# Antibody Fv design against the KNL-2 SANTA domain

The target was the SANTA domain of Kinetochore null protein 2 from Caenorhabditis elegans.

Target sequence: IRLNLWSMKFNATSFKLEGFVRNEEGTMMQKVCSEFICRRFTSTLLFDVSGRFFDLVGQIDREYQQKMGMPSRIIDEFSNGIPENWAD

Starting design: VH: EVQLVQSGAEVKKPGSSVKVSCKASGGTSTNSFISWVRQAPGQGLEWMGAIRPTDGVANYAQKFQGRVTITADESTSTAYMELSSLRSEDTAVYYCARGLRLFSALDYWGQGTLVTVSS VL: NFMLTQPHSVSESPGKTVTISCTRSSGSIDSGDVQWYQQRPGSAPTTVIYEDDFRPSGVPDRFSGSIDSSSNSASLTISGLKTEDEADYYCQSYDNEANEMVFGGGTKLTVL

Every structure and every effect on binding reported here came from computation, not from experiment.

## The heavy-chain loops and CDR-L3

Step 1 combined H:S29N and H:V57F (H: and L: mark the binder's heavy and light chains, target residues have no prefix, and each chain is numbered sequentially). H:Ser29 had hydrogen-bonded to Glu63, and H:Val57 had rested against Met28 and Met29. As modeled, the pair appeared to impair binding severely, so the starting design remained the reference, the best design so far. No reliable pose emerged; a phenyl ring may have been too bulky beside the methionines.

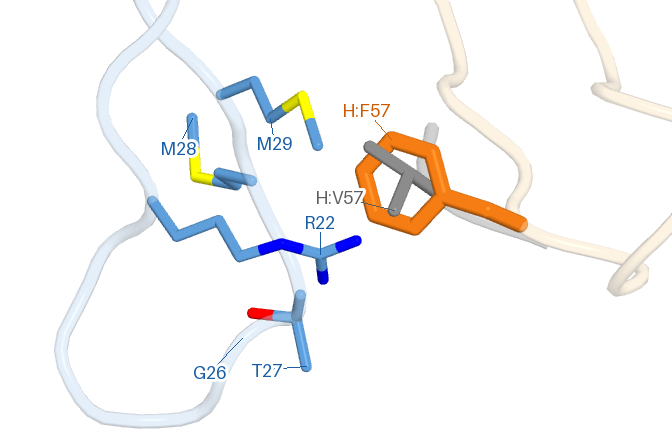
H:V57F near target Arg22 and Gly26 to Met29, with the old side chain gray, the new one orange and target residues blue. Only one of the repeated predictions is pictured each time, with dashes for its possible hydrogen bonds; the description keeps to bonds found in a majority of the models.

Step 2 introduced H:N31V, H:L100S and H:F103D. H:Asn31 had touched Leu5, H:Leu100 had lain against Glu63 and Lys67, and H:Phe103 against Lys31. Predicted engagement of the target waned sharply, and the variant was dropped. It could not be placed with confidence. Glutamate and lysine have nonpolar stems, which small polar side chains probably covered poorly.

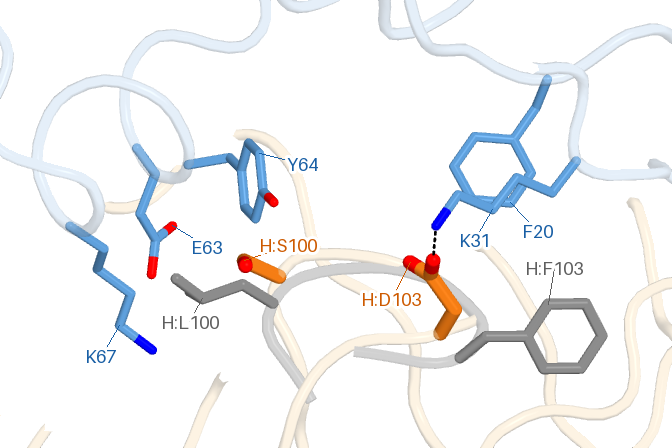
H:L100S and H:F103D with target Phe20, Lys31, Glu63, Tyr64 and Lys67.

Step 3 paired H:S104G with L:N96S. H:Ser104 had grazed Tyr64, while L:Asn96 had hydrogen-bonded to Gln30 through both backbone and side chain. Given these substitutions, the variant was expected to surpass the reference in binding, and it took its place. H:Gly104 made no lasting contact and L:Ser96 only brushed Gln30. However, H:Asn31 gained a hydrogen bond to Asp61, H:Phe33 reached Leu5, and H:Arg52 moved from Met29 to Leu5. The smaller residues may have let neighboring loops settle better.

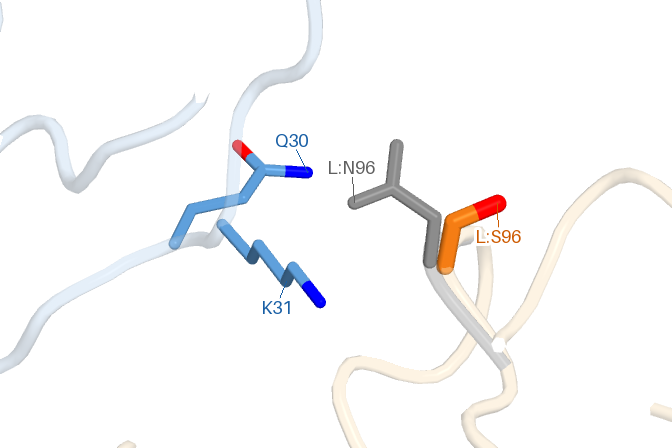
L:N96S beside target Gln30 and Lys31.

Step 4 made H:N59L and H:L100Y. H:Asn59 had hydrogen-bonded to the Met29 backbone, and H:Leu100 had leaned on Glu63 and Lys67. The variant was predicted to lose much of its affinity and was discarded. No dependable structure resulted. Leucine's side chain cannot form that hydrogen bond, and tyrosine may have crowded the target helix.

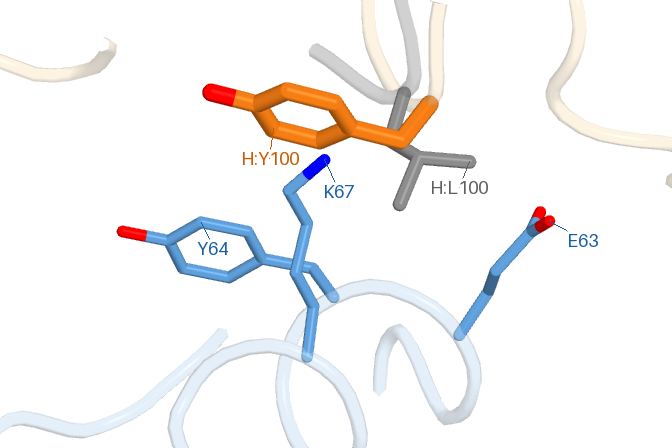
H:L100Y with target Glu63, Tyr64 and Lys67.

## CDR-L2 and the target's methionines

Step 5 brought in H:L102P and L:F54K, where the old residues had packed against Phe20 and Met68, respectively. On this prediction, the pair would make binding far weaker, so the reference stood. The pose shifted: H:Pro102 touched Leu5, Phe20 and Met28, L:Lys54 scarcely reached Met68, and H:Val57 left its two methionines for Thr27. Proline's constrained backbone may have reshaped CDR-H3 and displaced other contacts.

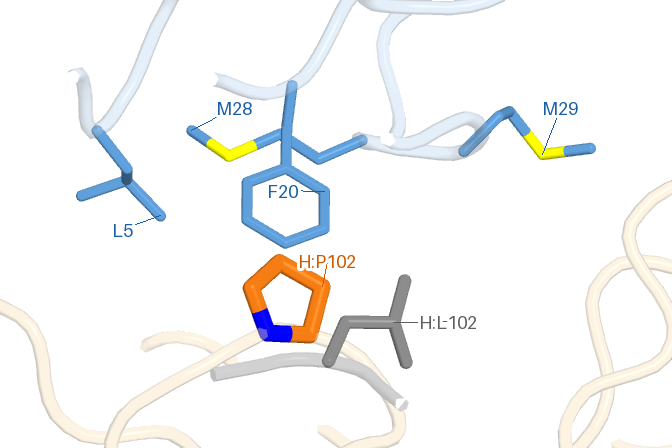
H:L102P among target Leu5, Phe20, Met28 and Met29.

Step 6 coupled L:F54K with L:Y94S, removing the rings that had covered Met68 and Lys31. The change seemed to hurt predicted binding badly and was not kept. L:Lys54 still lay against Met68, but L:Ser94 had no stable contact, and the hydrogen bond from H:Ser29 to Glu63 gave way to bonds from H:Thr28 and H:Asn31. Losing the ring along Lys31 was a plausible cost, though it was not tested alone.

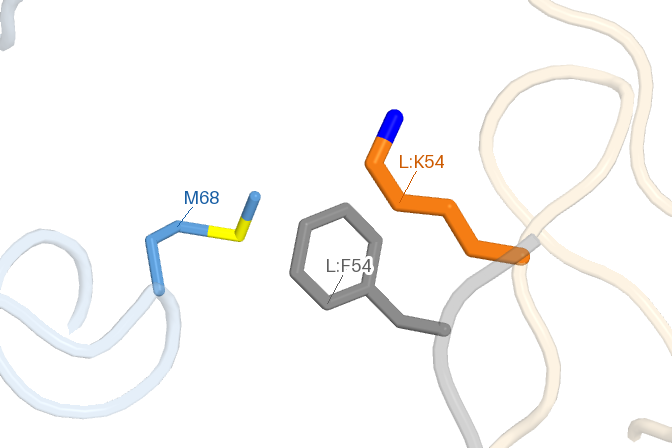
L:F54K next to target Met68.

Step 7 introduced H:A58L and L:F54V. H:Ala58 had shared a backbone-to-backbone hydrogen bond with Thr27, and L:Phe54 had contacted Met68. In the model, the pair appeared to impair binding, and it was set aside. H:Leu58 kept the backbone bond, whereas L:Val54 lost Met68. Contacts of H:Asn31 with Asp61, H:Phe33 with Leu5 and H:Phe103 with Lys31 also disappeared, suggesting a wider loosening.

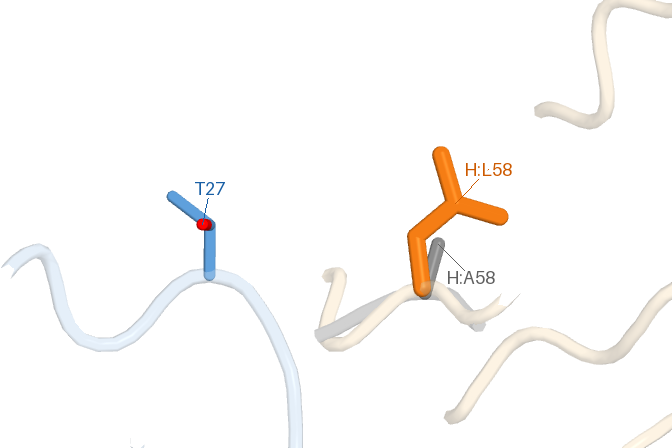
H:A58L beside target Thr27.

Step 8 combined H:T30R, L:D52N and L:F54M. Of the old residues, only L:Phe54 had a steady partner, Met68. Computed engagement persisted about unchanged, and the reference was retained. H:Arg30 and L:Asn52 made no lasting contact, and L:Met54 merely grazed Lys67. Either the ring on Met68 was dispensable, or new packing elsewhere, such as H:Leu100 against Tyr64, made up for it.

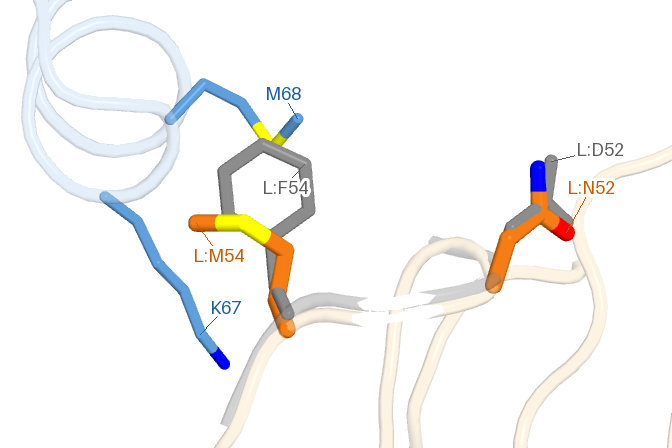
L:F54M and L:D52N with target Lys67 and Met68.

Step 9 made H:A58F and L:N99F. H:Ala58 had bonded to the Thr27 backbone, while L:Asn99 had hydrogen-bonded to the Met29 backbone and rested on Gln30. With both substitutions, the variant was expected to fall far short of the reference in binding and was dropped. Its placement was uncertain, but two added rings may have obstructed the close approach to this stretch of backbone.

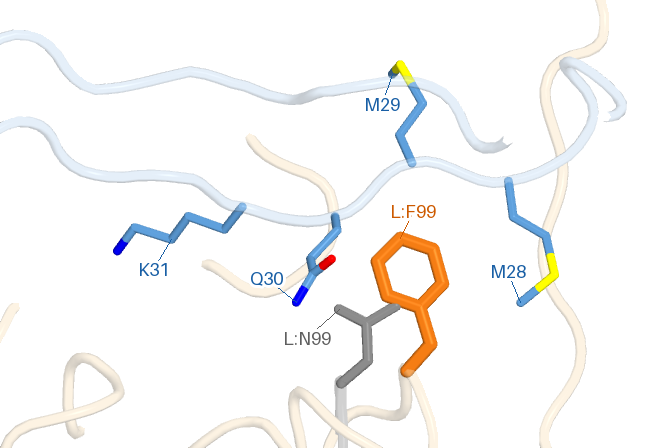
L:N99F with target Met28, Met29, Gln30 and Lys31.

Step 10 brought together H:V57Y, H:R98W and L:N99Y. H:Val57 had touched Met28 and Met29, H:Arg98 had formed a salt bridge with Glu63, and L:Asn99 had held the Met29 backbone and Gln30. A large loss of affinity was predicted, and the reference stood. Both tyrosines settled on Met28, and H:Trp98 found no steady partner. Aromatic packing apparently could not replace the salt bridge and the grip on Met29.

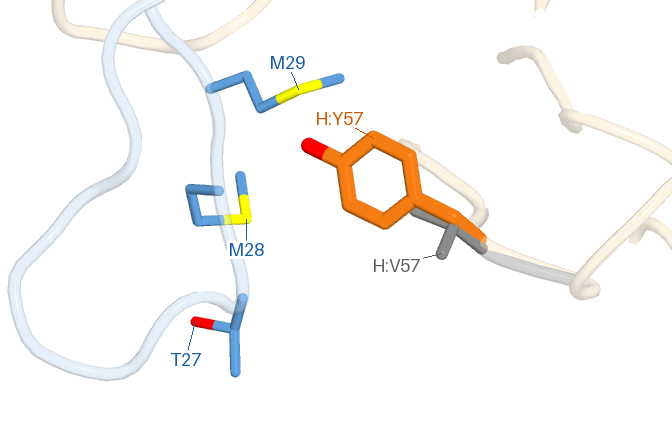
H:V57Y with target Thr27, Met28 and Met29, the old binder superimposed on the new pose.

## Around target Arg22 and Lys31

Step 11 introduced H:R52K, L:D30G and L:G32E. H:Arg52 had touched Leu5 while sitting near the like-charged Arg22; neither light-chain residue had a stable contact. By this prediction, the substitutions would make binding stronger, and all three entered the reference. L:Glu32 formed a salt bridge with Lys31, and H:Lys52 kept Leu5 without the close approach to Arg22. H:Asn59 also gained Met28, although H:Asn31 lost Asp61. Better charge matching at one or both basic sites was the likely reason.

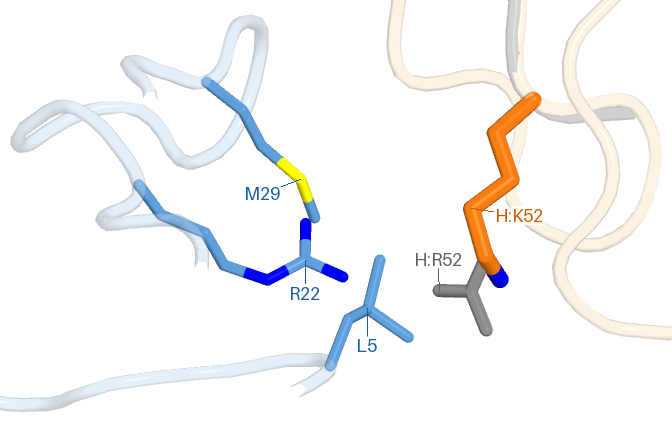
H:R52K with target Leu5, Arg22 and Met29.

Step 12 combined H:T54S, H:V57T and L:Y94S. H:Thr54 had lacked a steady contact, H:Val57 had covered Met28 and Met29, and L:Tyr94 had packed along Lys31 and bonded to its backbone. The change seemed to hurt modeled binding greatly and was rejected. H:Ser54 remained unengaged, H:Thr57 touched Thr27 instead of the methionines, and L:Ser94 hydrogen-bonded to Lys31. Small polar residues probably gave up too much nonpolar contact, and H:Lys52 also drew near Arg22.

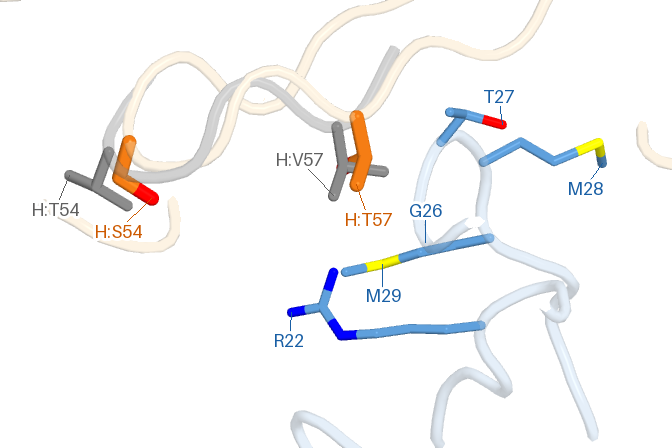
H:V57T and H:T54S with target Arg22 and Gly26 to Met29.

Step 13 paired H:K52Q with H:A58T. H:Lys52 had rested on Leu5, and H:Ala58 had bonded to the Thr27 backbone. As modeled, the pair appeared to enhance binding slightly, and it was carried forward. H:Gln52 only brushed Leu5 and Met29, H:Thr58 kept the backbone bond, and H:Asn31 regained Asp61, while H:Phe103 lost Lys31. A neutral residue may have suited the surroundings of Arg22, and threonine may have steadied an extended backbone opposite Thr27.

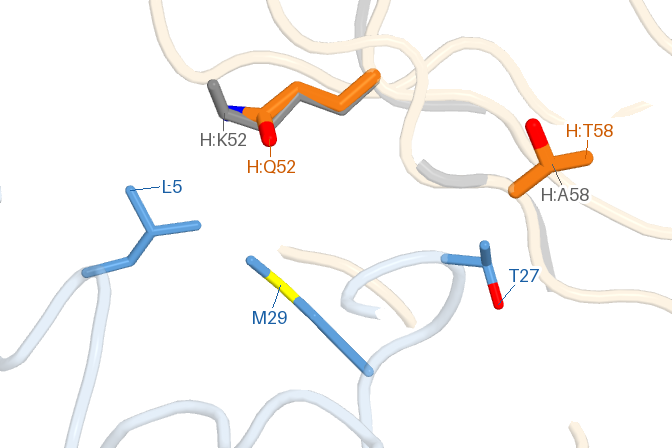
H:A58T and H:K52Q with target Leu5, Thr27 and Met29.

Step 14 made L:E32W and L:N99L. L:Glu32 had formed the salt bridge to Lys31, and L:Asn99 had held the Met29 backbone and touched Gln30. Predicted engagement stayed about level, leaving the reference in place. L:Trp32 spread over Lys31, Val32 and Cys33, L:Leu99 kept only the Gln30 packing, and L:Asp33 took up a salt bridge with Lys31. The broader surface and replacement bridge plausibly balanced the lost polar contacts.

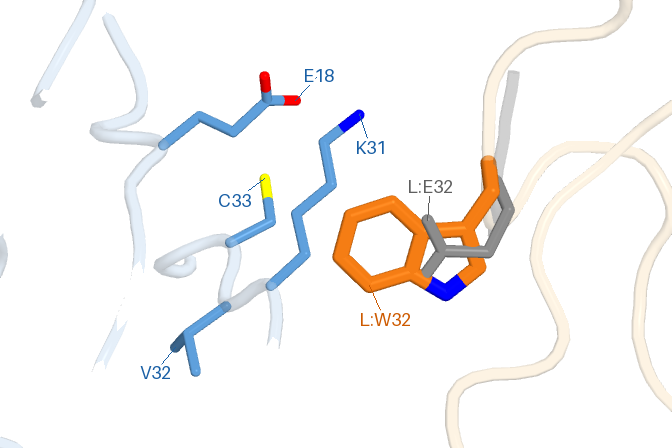
L:E32W with target Glu18, Lys31, Val32 and Cys33.

Step 15 introduced H:F33Y, H:D55Y and L:E51V. H:Phe33 had touched Leu5, and H:Asp55 had paired with Arg22. L:Glu51 had bridged to Lys9, hydrogen-bonded to Tyr64 and packed against Tyr64 and Met68. Given these substitutions, binding was expected to fall short of the reference, which was kept. H:Tyr33 made no lasting contact, H:Tyr55 met Asn4, Leu5 and Met29 and bonded to Arg22 through its backbone, and L:Val51 retained only Met68. The new packing probably did not repay the lost salt bridges.

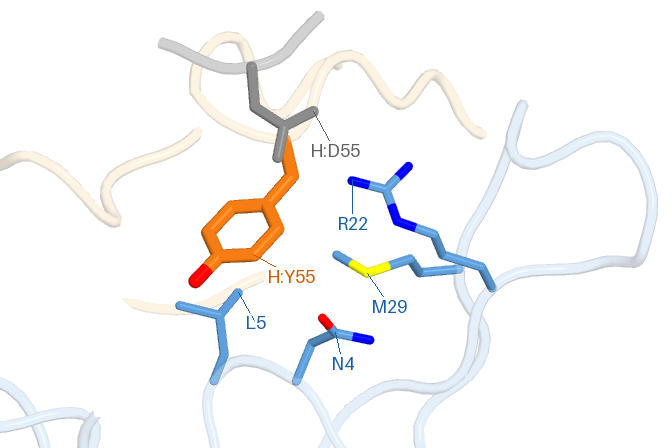
H:D55Y with target Asn4, Leu5, Arg22 and Met29.

## Target Phe20 and the flanking polar contacts

Step 16 combined H:F33W with two reversions, H:T58A and L:S96N. H:Phe33 had lain against Leu5, and the backbones of H:Thr58 and L:Ser96 had bonded to Thr27 and Gln30, respectively. The variant was predicted to lose a great deal of affinity and was discarded. H:Trp33 moved onto Phe20 and Met29, H:Ala58 lost the Thr27 bond, and L:Asn96 added contacts with Gln30 and Lys31. H:Arg101 lost its salt bridge to Glu18, so local gains may have come at the expense of the central fit.

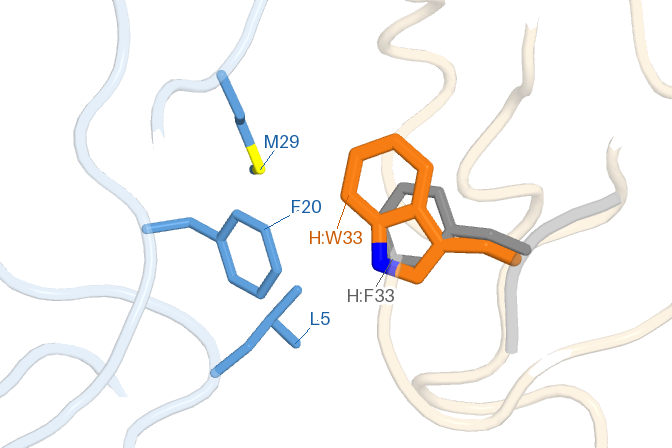
H:F33W with target Leu5, Phe20 and Met29.

Step 17 paired L:Y94W with L:N99M. L:Tyr94 had packed along Lys31 and bonded to its backbone, while L:Asn99 had touched Gln30 and bonded to the Met29 backbone. On this prediction, binding would be far weaker, and neither substitution was kept. No trustworthy pose was found. The new side chains lacked the hydroxyl and amide of the old ones, which probably cost both hydrogen bonds.

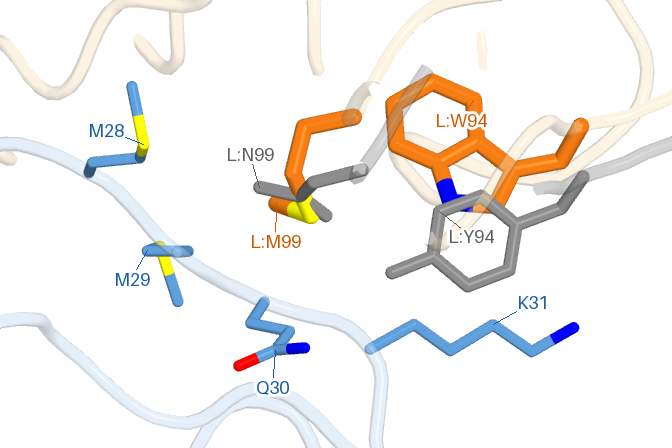
L:N99M and L:Y94W with target Met28 to Lys31.

Step 18 made H:L102I and L:E51M. H:Leu102 had sat against Phe20, and L:Glu51 had engaged Lys9, Tyr64 and Met68. The change seemed to hurt computed binding severely, and the reference stood. The complex could not be modeled reliably. Methionine offered no charge for Lys9, and isoleucine's branch near the backbone may have fitted Phe20 poorly.

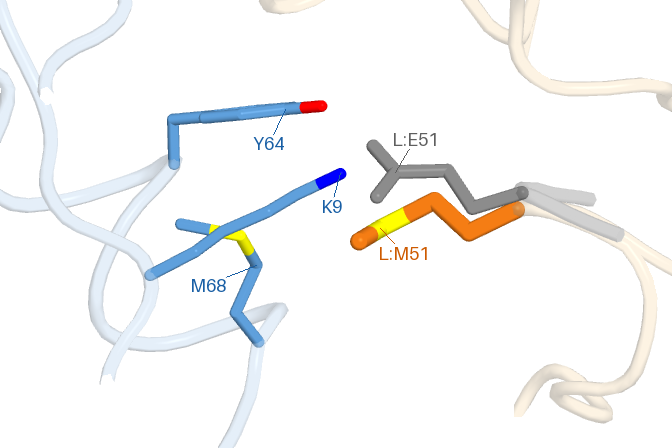
L:E51M with target Lys9, Tyr64 and Met68.

Step 19 combined H:T58A and L:D52N. H:Thr58 had held the Thr27 backbone, whereas L:Asp52 had no steady partner. In the model, the pair appeared to impair binding, and it was dropped. H:Ala58 only grazed Thr27 and Met28, L:Asn52 stayed unengaged, and L:Tyr94 lost its bond to the Lys31 backbone. L:D52N had been part of the neutral step 8, which pointed toward H:T58A. Alanine had made the Thr27 bond in earlier references, however, so any need for threonine probably depended on the surrounding substitutions.

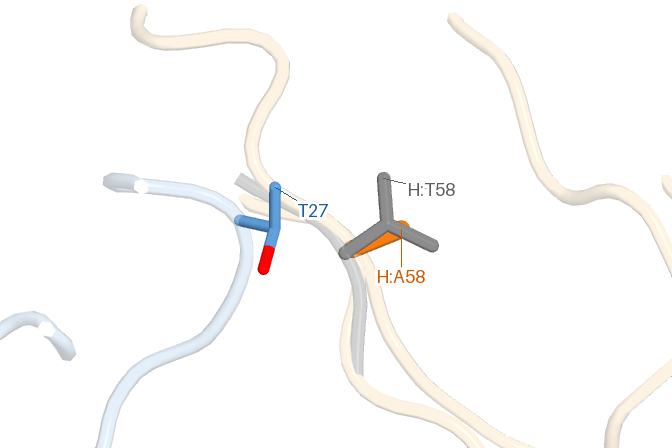
H:T58A beside target Thr27.

## The whole interface

The best design was the reference from step 13, carrying H:R52Q, H:A58T, H:S104G, L:D30G, L:G32E and L:N96S. It was predicted to bind far better than the starting design, with a confidently modeled interface.

Final design: VH: EVQLVQSGAEVKKPGSSVKVSCKASGGTSTNSFISWVRQAPGQGLEWMGAIQPTDGVTNYAQKFQGRVTITADESTSTAYMELSSLRSEDTAVYYCARGLRLFGALDYWGQGTLVTVSS VL: NFMLTQPHSVSESPGKTVTISCTRSSGSIGSEDVQWYQQRPGSAPTTVIYEDDFRPSGVPDRFSGSIDSSSNSASLTISGLKTEDEADYYCQSYDSEANEMVFGGGTKLTVL

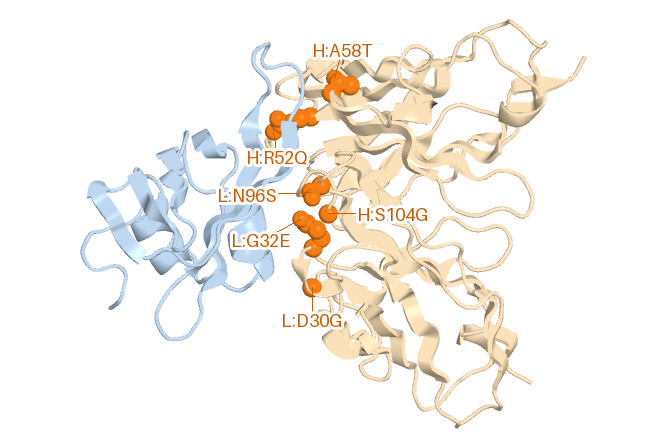
The final complex, with the target pale blue, the binder pale orange and side chains that differ from the start as orange spheres.

The predictions favored acidic side chains opposite the target's basic ones: H:Asp55 at Arg22, H:Asp107 at Lys67, L:Glu32 at Lys31, and L:Asp33 and L:Glu51 at Lys9. H:Arg101, never substituted, bridged to Glu18 and Asp61 while lying against Phe20 and Tyr64. Nonpolar contact was best served by H:Val57 on Met28 and Met29, H:Leu100 on the helix, H:Leu102 on Phe20 and H:Phe33 on Leu5. The target backbone from Thr27 to Lys31 called for hydrogen bonds, supplied by the H:Thr58 backbone and the side chains of H:Asn59, L:Asn99 and L:Tyr94. Small residues at H:104 and L:96 and a neutral one at H:52 accompanied gains.

The predictions disfavored added bulk at H:57 to H:59, loss of the acid at L:51, and every replacement tried for H:Phe33, H:Val57, H:Leu100, H:Leu102 or L:Tyr94, even conservative ones. Since substitutions always came in groups, these preferences were inferences. Overall, the favored binder matched the target's charges, kept its snug nonpolar contacts and left room to reach the target's backbone.